Mutational analysis of a minibinder against an RHS repeat protein

The target was an RHS repeat protein from Gammaproteobacteria, possibly a single domain of it.

Target sequence: IPEGVIRTDDERTHRYHYDSRHRLVHYTRTQYAEPLVESRYLYDPLGRRVAKRVWRRERDLTGWMSLSRKPEVTWYGWDGDRLATIQHDRTRI

Starting minibinder: NEEAEIIKFIRERGSILAREGGNAMLDDFLLDIEEHVIADIKDPAIKKRLSKILKEIVAEVKKALSQ

Predicted starting complex, target first:
Amino acid sequence: IPEGVIRTDDERTHRYHYDSRHRLVHYTRTQYAEPLVESRYLYDPLGRRVAKRVWRRERDLTGWMSLSRKPEVTWYGWDGDRLATIQHDRTRI
Amino acid sequence: NEEAEIIKFIRERGSILAREGGNAMLDDFLLDIEEHVIADIKDPAIKKRLSKILKEIVAEVKKALSQ
Repeated sequence: IPEGVIRTDDERTHRYHYDSRHRLVHYTRTQYAEPLVESRYLYDPLGRRVAKRVWRRERDLTGWMSLSRKPEVTWYGWDGDRLATIQHDRTRI
Repeated sequence: NEEAEIIKFIRERGSILAREGGNAMLDDFLLDIEEHVIADIKDPAIKKRLSKILKEIVAEVKKALSQ
């Protein structure tokens, strides 16, 4: 299944990877070929998105810029096909 | 240019979802584009135009799915 690519200003590139059922499974954003953001997605057996994990570029204690070690997690709650709740959790998986 | 690239991506993805997707995928798609691409745009006029276009395309796809 094809990758979606969008190139924007300041050499930023957004890359989307979809599975065979057209659900987003992996996203990255780079600038000057350096990673800024990475996301991965979880779905239930019915194909509904239940979680998103996002790693963002940050400066570590040594001064190096890299993706965070722990993700920001967003949980999605569904009522049938209706997205009912979105919960952001910056300290848990 | 970047605005044209984004519009092209939204239309191409919208066409796929109109044929093979559903409302849950459209809601995910709207959130993904707003959070990933539109939020990263610095020019507020471009952000407003893209947000409007995205919502219009999603509405068109939802209408097509209901038929």

All structures and binding effects described here were computed rather than measured, and may be mistaken.

The first step was R13Q, in helix 1 of the binder, where Arg13 lay against target Tyr18 and hydrogen-bonded to the backbone of target His22. Against the starting design, predicted binding was far weaker. The variant could not be placed reliably on the target, perhaps because glutamine lacked the reach and charged tip of arginine.

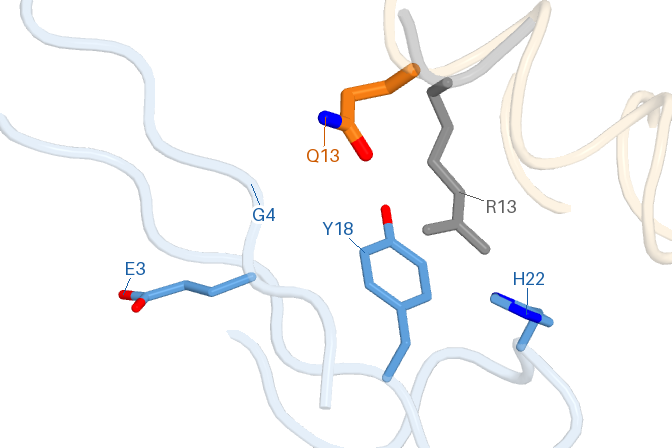
R13Q near target Tyr18 and His22, with the old side chain in gray, the new one in orange and target residues in blue. The close-ups each come from a single predicted structure, whose polar contacts are dashed; a bond that most other predictions lack is treated as absent in the text.

D32M altered helix 2, where binder Asp32 touched target Leu24 and formed a salt bridge with target Arg49. Modelled with the target, this variant appeared a much weaker binder, and its position was uncertain. Methionine might have suited the leucine, but it offered no charge to pair with the arginine.

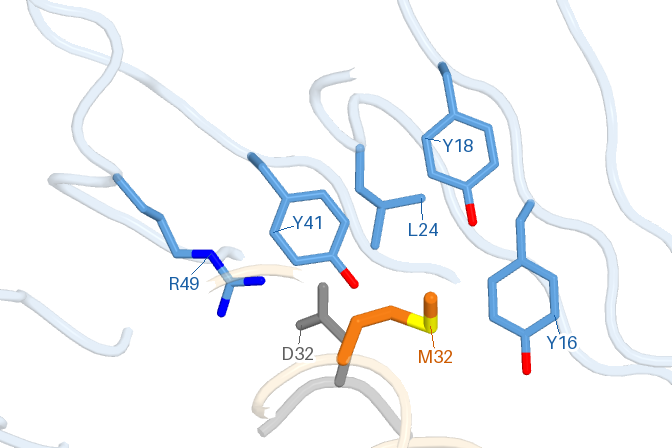
D32M with target Leu24, Tyr41 and Arg49.

V37H replaced a helix 2 valine that rested on target His14 and Tyr16. With this mutation, predicted binding rose, and the variant became the running best. His37 kept both neighbours, reached target Ile6 and hydrogen-bonded to Tyr16, suggesting that a larger, polar ring fitted these strands better. The gain came although binder Asp32 left target Leu24 and binder His36 lost its hydrogen bonds to target Tyr41 and the Arg29 backbone.

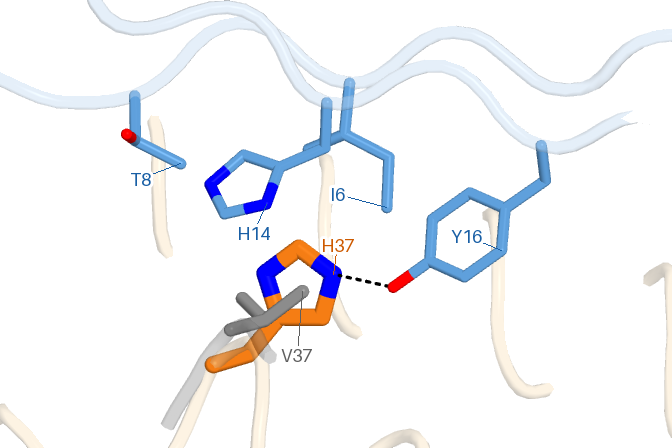
V37H with target Ile6, His14 and Tyr16.

F9G+D32T changed binder Phe9, which covered target Gly4, Ile6 and Tyr16 from helix 1, and Asp32, the partner of target Arg49. Interaction was predicted to be strongly disfavoured, and no dependable complex emerged. Glycine removed the ring and could have loosened the helix, while threonine removed the charge; either might have sufficed.

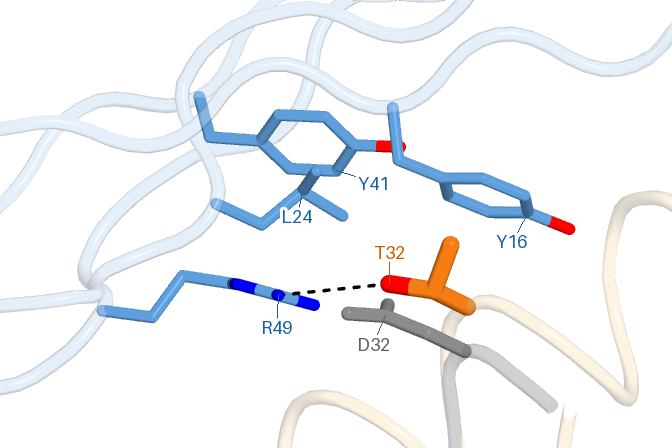
D32T with target Leu24, Tyr41 and Arg49.

I16Y+M25Y enlarged binder Ile16 and Met25, which touched target His22 and Arg23, respectively. Relative to the running best, predicted binding was weaker. Both tyrosines met His22, the one at position 16 through a hydrogen bond, and Tyr25 still touched Arg23. However, binder Glu20 lost its hydrogen bond to His22, Ala24 left target Trp78, and Asp28 lost a salt bridge to target Arg49. The added bulk at this target loop may have displaced its neighbours.

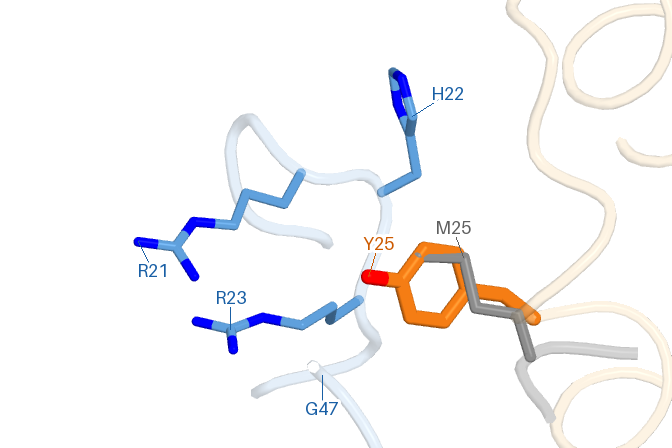
M25Y beside target Arg21, His22 and Arg23.

R13H+L31F replaced binder Arg13, which met target Tyr18 and the His22 backbone, and Leu31, which rested on target Ile86. The modelled variant seemed a far weaker binder and had no well-defined position on the target. Histidine may have been too short to stand in for arginine, although crowding by Phe31 could not be excluded.

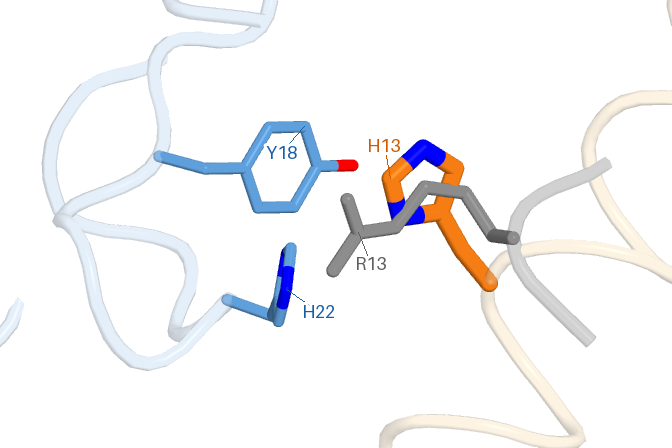
R13H with target Tyr18 and His22.

E5K reversed the charge of a helix 1 residue that only grazed target Ile6. Predicted binding stayed about level, and the mutation was not kept. Lys5 hydrogen-bonded to the backbone of target Arg7, while binder Phe9 lost contact with target Gly4. This peripheral position seemed to accept either charge.

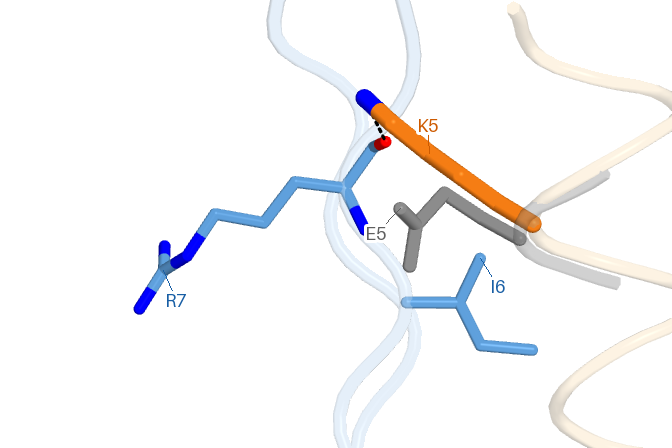
E5K with target Ile6 and Arg7.

H36Y changed a helix 2 histidine that hydrogen-bonded to target Tyr16 and lay against both Tyr16 and Tyr27. Under this mutation, interaction was predicted to be heavily disfavoured. Binder Tyr36 retained Tyr27 and formed hydrogen bonds to target Ser39 and Tyr41, but lost Tyr16 altogether. The new bonds apparently could not compensate, suggesting that the longer side chain fitted the site poorly.

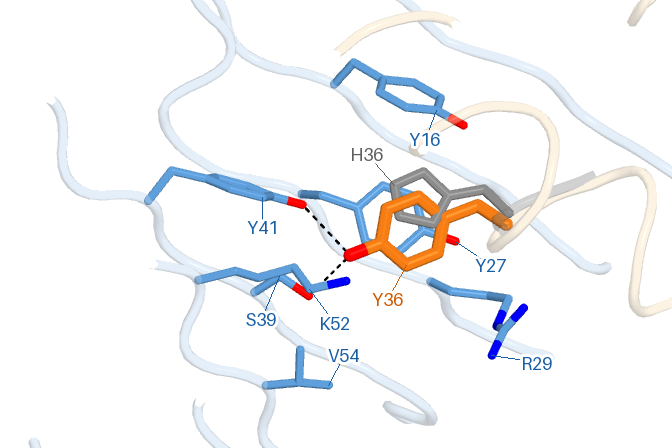
H36Y among target Tyr16, Tyr27, Ser39 and Tyr41.

E35A+H36Y combined the same replacement of His36 with removal of binder Glu35, which formed salt bridges to target Lys52 and Arg56. Compared with the running best, predicted binding was weaker, though by less than with H36Y alone. Ala35 only brushed target Arg29. Tyr36 again traded Tyr16 for Ser39 and Tyr41, but now also hydrogen-bonded to Arg29 through the backbone, and binder Asp32 regained target Leu24. Alanine may have let the helix settle around the tyrosine.

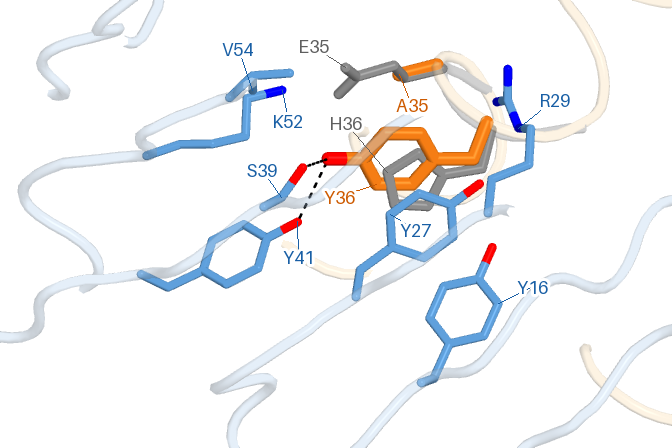
E35A+H36Y with target Tyr16, Tyr27, Arg29, Ser39, Tyr41 and Lys52.

F9I+E20D altered binder Phe9, lying over target Gly4, Ile6 and Tyr16, and Glu20, hydrogen-bonded to target His22. In the modelled complex, this variant appeared a much weaker binder. Asp20 preserved the His22 contacts, whereas Ile9 reached only Ile6, and binder His36 also parted from Tyr16. Loss of the flat ring was the likelier cause, although neither mutation was tested alone.

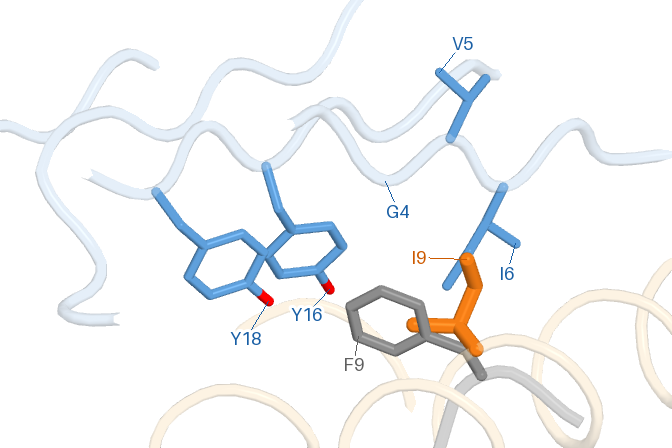
F9I with target Gly4, Ile6 and Tyr16.

R13P+I53R replaced binder Arg13, the contact for target Tyr18 and His22, and Ile53, a helix 3 residue with no persistent target contact. Predicted binding fell sharply, and the binder's placement became unreliable. Proline could have broken helix 1 as well as removing the arginine, and a charge at position 53 could have disturbed the binder's own core.

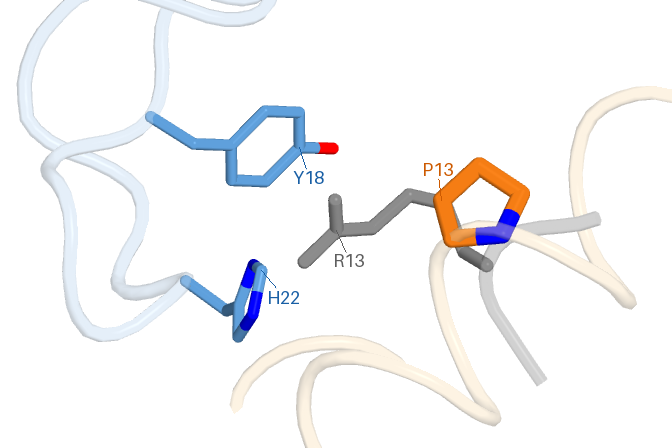
R13P laid onto the earlier design's pose, with target Tyr18 and His22.

L31V+D32Y changed adjacent binder residues, Leu31 on target Ile86 and Asp32 paired with target Arg49. Interaction was predicted to be strongly disfavoured, and no trustworthy arrangement was obtained. As with methionine and threonine, tyrosine at position 32 could not form the salt bridge, a plausible common cause, though the shorter Val31 may have contributed.

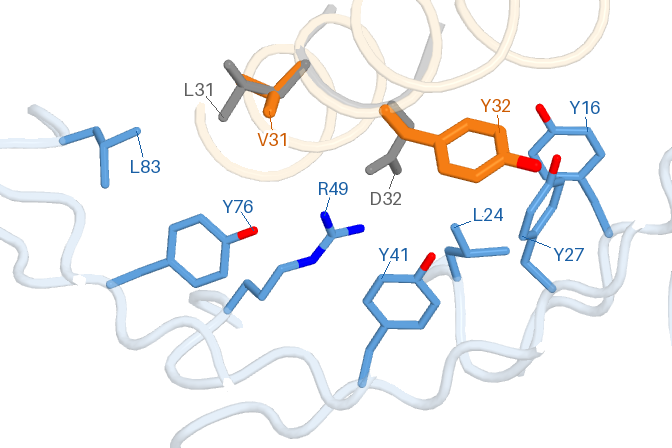
L31V+D32Y laid onto the earlier design's pose, with target Leu24, Tyr41, Arg49 and Leu83.

H36N+K42R replaced binder His36, which engaged target Tyr16 and Tyr27, and Lys42, a loop residue that by then had no lasting target contact. Against the running best, predicted binding was stronger, and both mutations were carried forward. Asn36 lay against both tyrosines and hydrogen-bonded through the backbone to target Arg29, although the bond to Tyr16 was gone. Arg42 scarcely reached target Asp10. A compact residue at position 36 may have seated the helix better, but the two contributions were not separated.

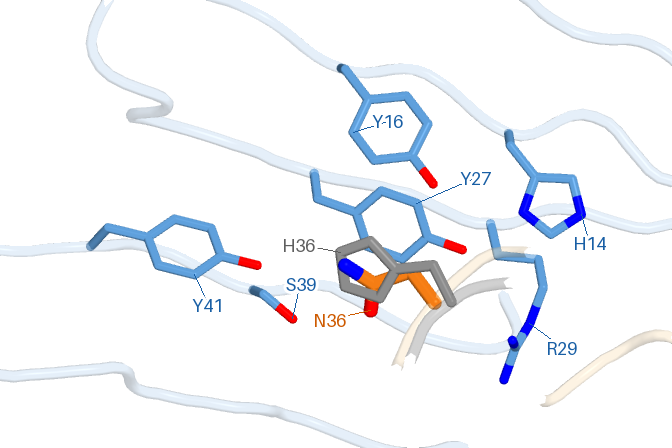
H36N with target Tyr16, Tyr27 and Arg29.

E2R reversed the charge of binder Glu2, which touched target Thr8 at the start of helix 1 and lay near the like-charged target Asp9. The variant, as modelled, seemed a far weaker binder. Arg2 kept Thr8 and lay against target Arg7, without pairing with Asp9. It may have exchanged one repulsion for another, but the contacts did not explain so large a loss.

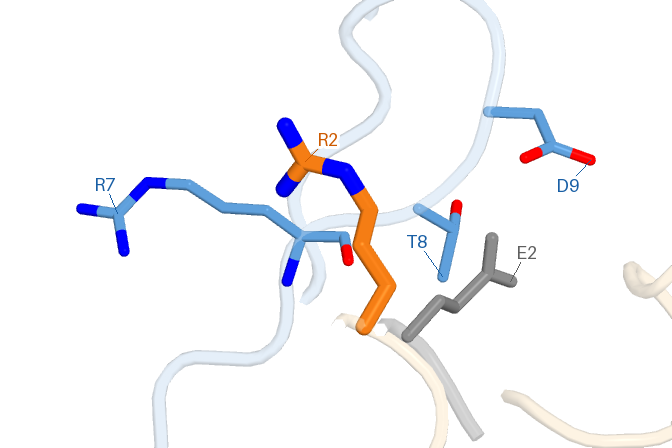
E2R with target Arg7, Thr8 and Asp9.

D28L+L65I changed binder Asp28, which rested on target Arg49 from helix 2, and Leu65, in helix 3 away from the interface. Predicted binding increased, and this variant became the running best. Leu28 stayed on Arg49 and also reached target Trp78, while Ile65 made no regular target contact. Leucine probably suited the indole ring and the aliphatic stem of the arginine, although an indirect effect of L65I remained possible.

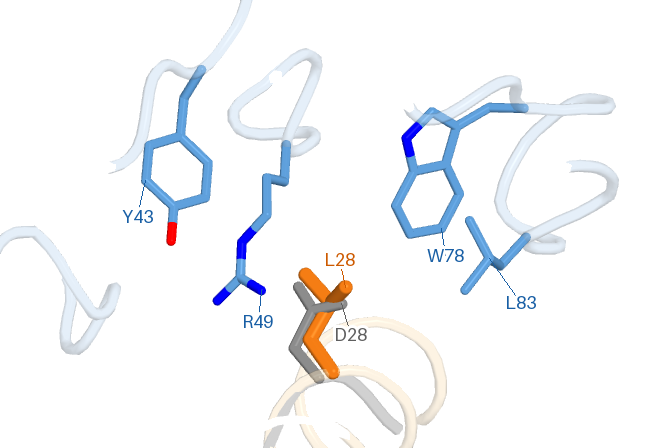
D28L with target Arg49, Trp78 and Leu83.

R13M+F29T replaced binder Arg13, which now simply lay against target Tyr18, and Phe29, which grazed the same ring. Interaction was predicted to be greatly disfavoured. Met13 still touched Tyr18, but Thr29 had no stable target contact. Binder Leu17 gained target His22 as Met25 lost it, and binder Ile33 left target Tyr16. Either the missing charge or poorer support between the helices without Phe29 could have been responsible.

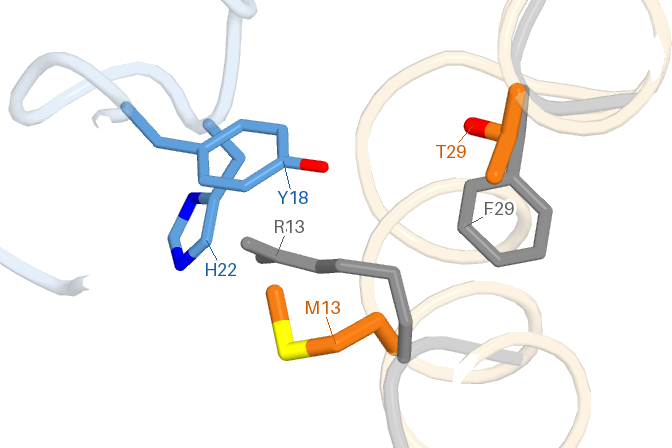
R13M+F29T with target Tyr18 and His22.

F9H exchanged the ring of binder Phe9, which at this point spanned target Gly4, Ile6, Tyr16 and Tyr18. Relative to the running best, predicted binding was about equivalent, and Phe9 was retained. His9 lost Gly4 but kept the others and hydrogen-bonded to Tyr18. Together with the glycine and isoleucine variants, this suggested that a flat ring mattered more here than hydrophobicity alone.

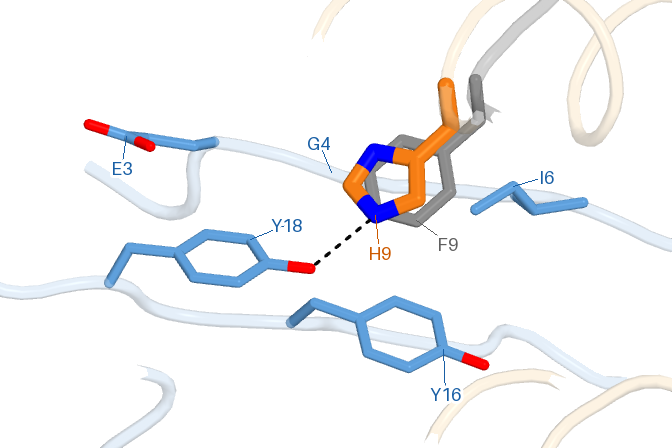
F9H with target Gly4, Ile6, Tyr16 and Tyr18.

I33V+H37F altered binder Ile33, on target Tyr16, and His37, on target Ile6 and His14. Modelled in the complex, the variant appeared a weaker binder. Val33 no longer reached Tyr16, whereas Phe37 kept the histidine's neighbours and added target Thr8. Binder Asn36 gained hydrogen bonds to target Tyr27, through the backbone, and Tyr41. Uncovering Tyr16 may have outweighed these gains, though a preference for a polar ring at position 37 was also possible.

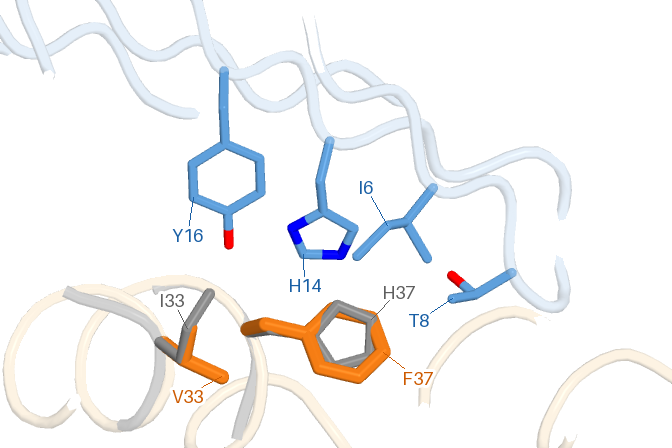
I33V+H37F with target Ile6, Thr8, His14 and Tyr16.

The best design overall therefore carried D28L+H36N+V37H+K42R+L65I. It was predicted to bind far better than the starting design, and its interface was modelled with confidence.

Final sequence: NEEAEIIKFIRERGSILAREGGNAMLDLFLLDIEENHIADIRDPAIKKRLSKILKEIVAEVKKAISQ

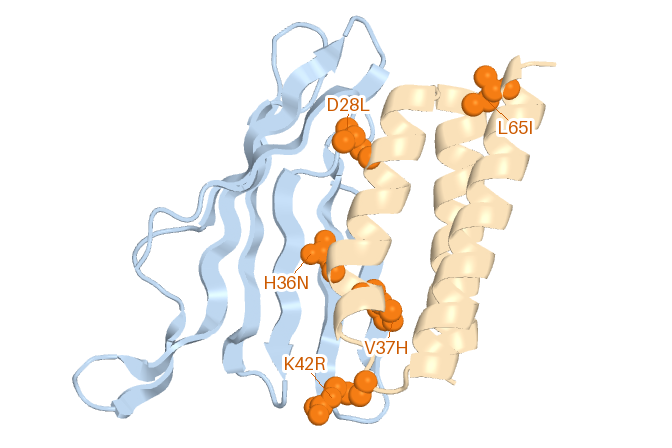
The whole final complex, with the target in pale blue, the binder in pale orange and side chains that differ from the start as orange spheres.

Taken together, the predictions favoured a binder whose first two helices covered the target strands around Tyr16. The preferred side chains were a flat ring at binder position 9, phenylalanine or histidine, over target Ile6, Tyr16 and Tyr18; isoleucine at 33 on Tyr16; a compact asparagine at 36 against Tyr16 and Tyr27; and histidine at 37 against Ile6 and His14. Arginine at 13, beside target Tyr18, was never replaced without a large predicted loss. Target Arg49 was best met by aspartate at binder position 32, with leucine at 28 extending to target Trp78. The final model also paired binder Glu35 with target Lys52, and binder Asp40 with target Arg12 and Arg29, although Asp40 was never varied.

The predictions argued against an uncharged residue at binder position 32, arginine at 2, tyrosine at 36 and paired tyrosines at 16 and 25. Variants that shrank the side chains at 9, 29 or 33 to non-aromatic or shorter ones also fared worse, though always alongside another mutation. Additional hydrogen bonds were a poor guide to predicted binding, and the favoured designs were those that kept target Tyr16 covered and Arg49 paired.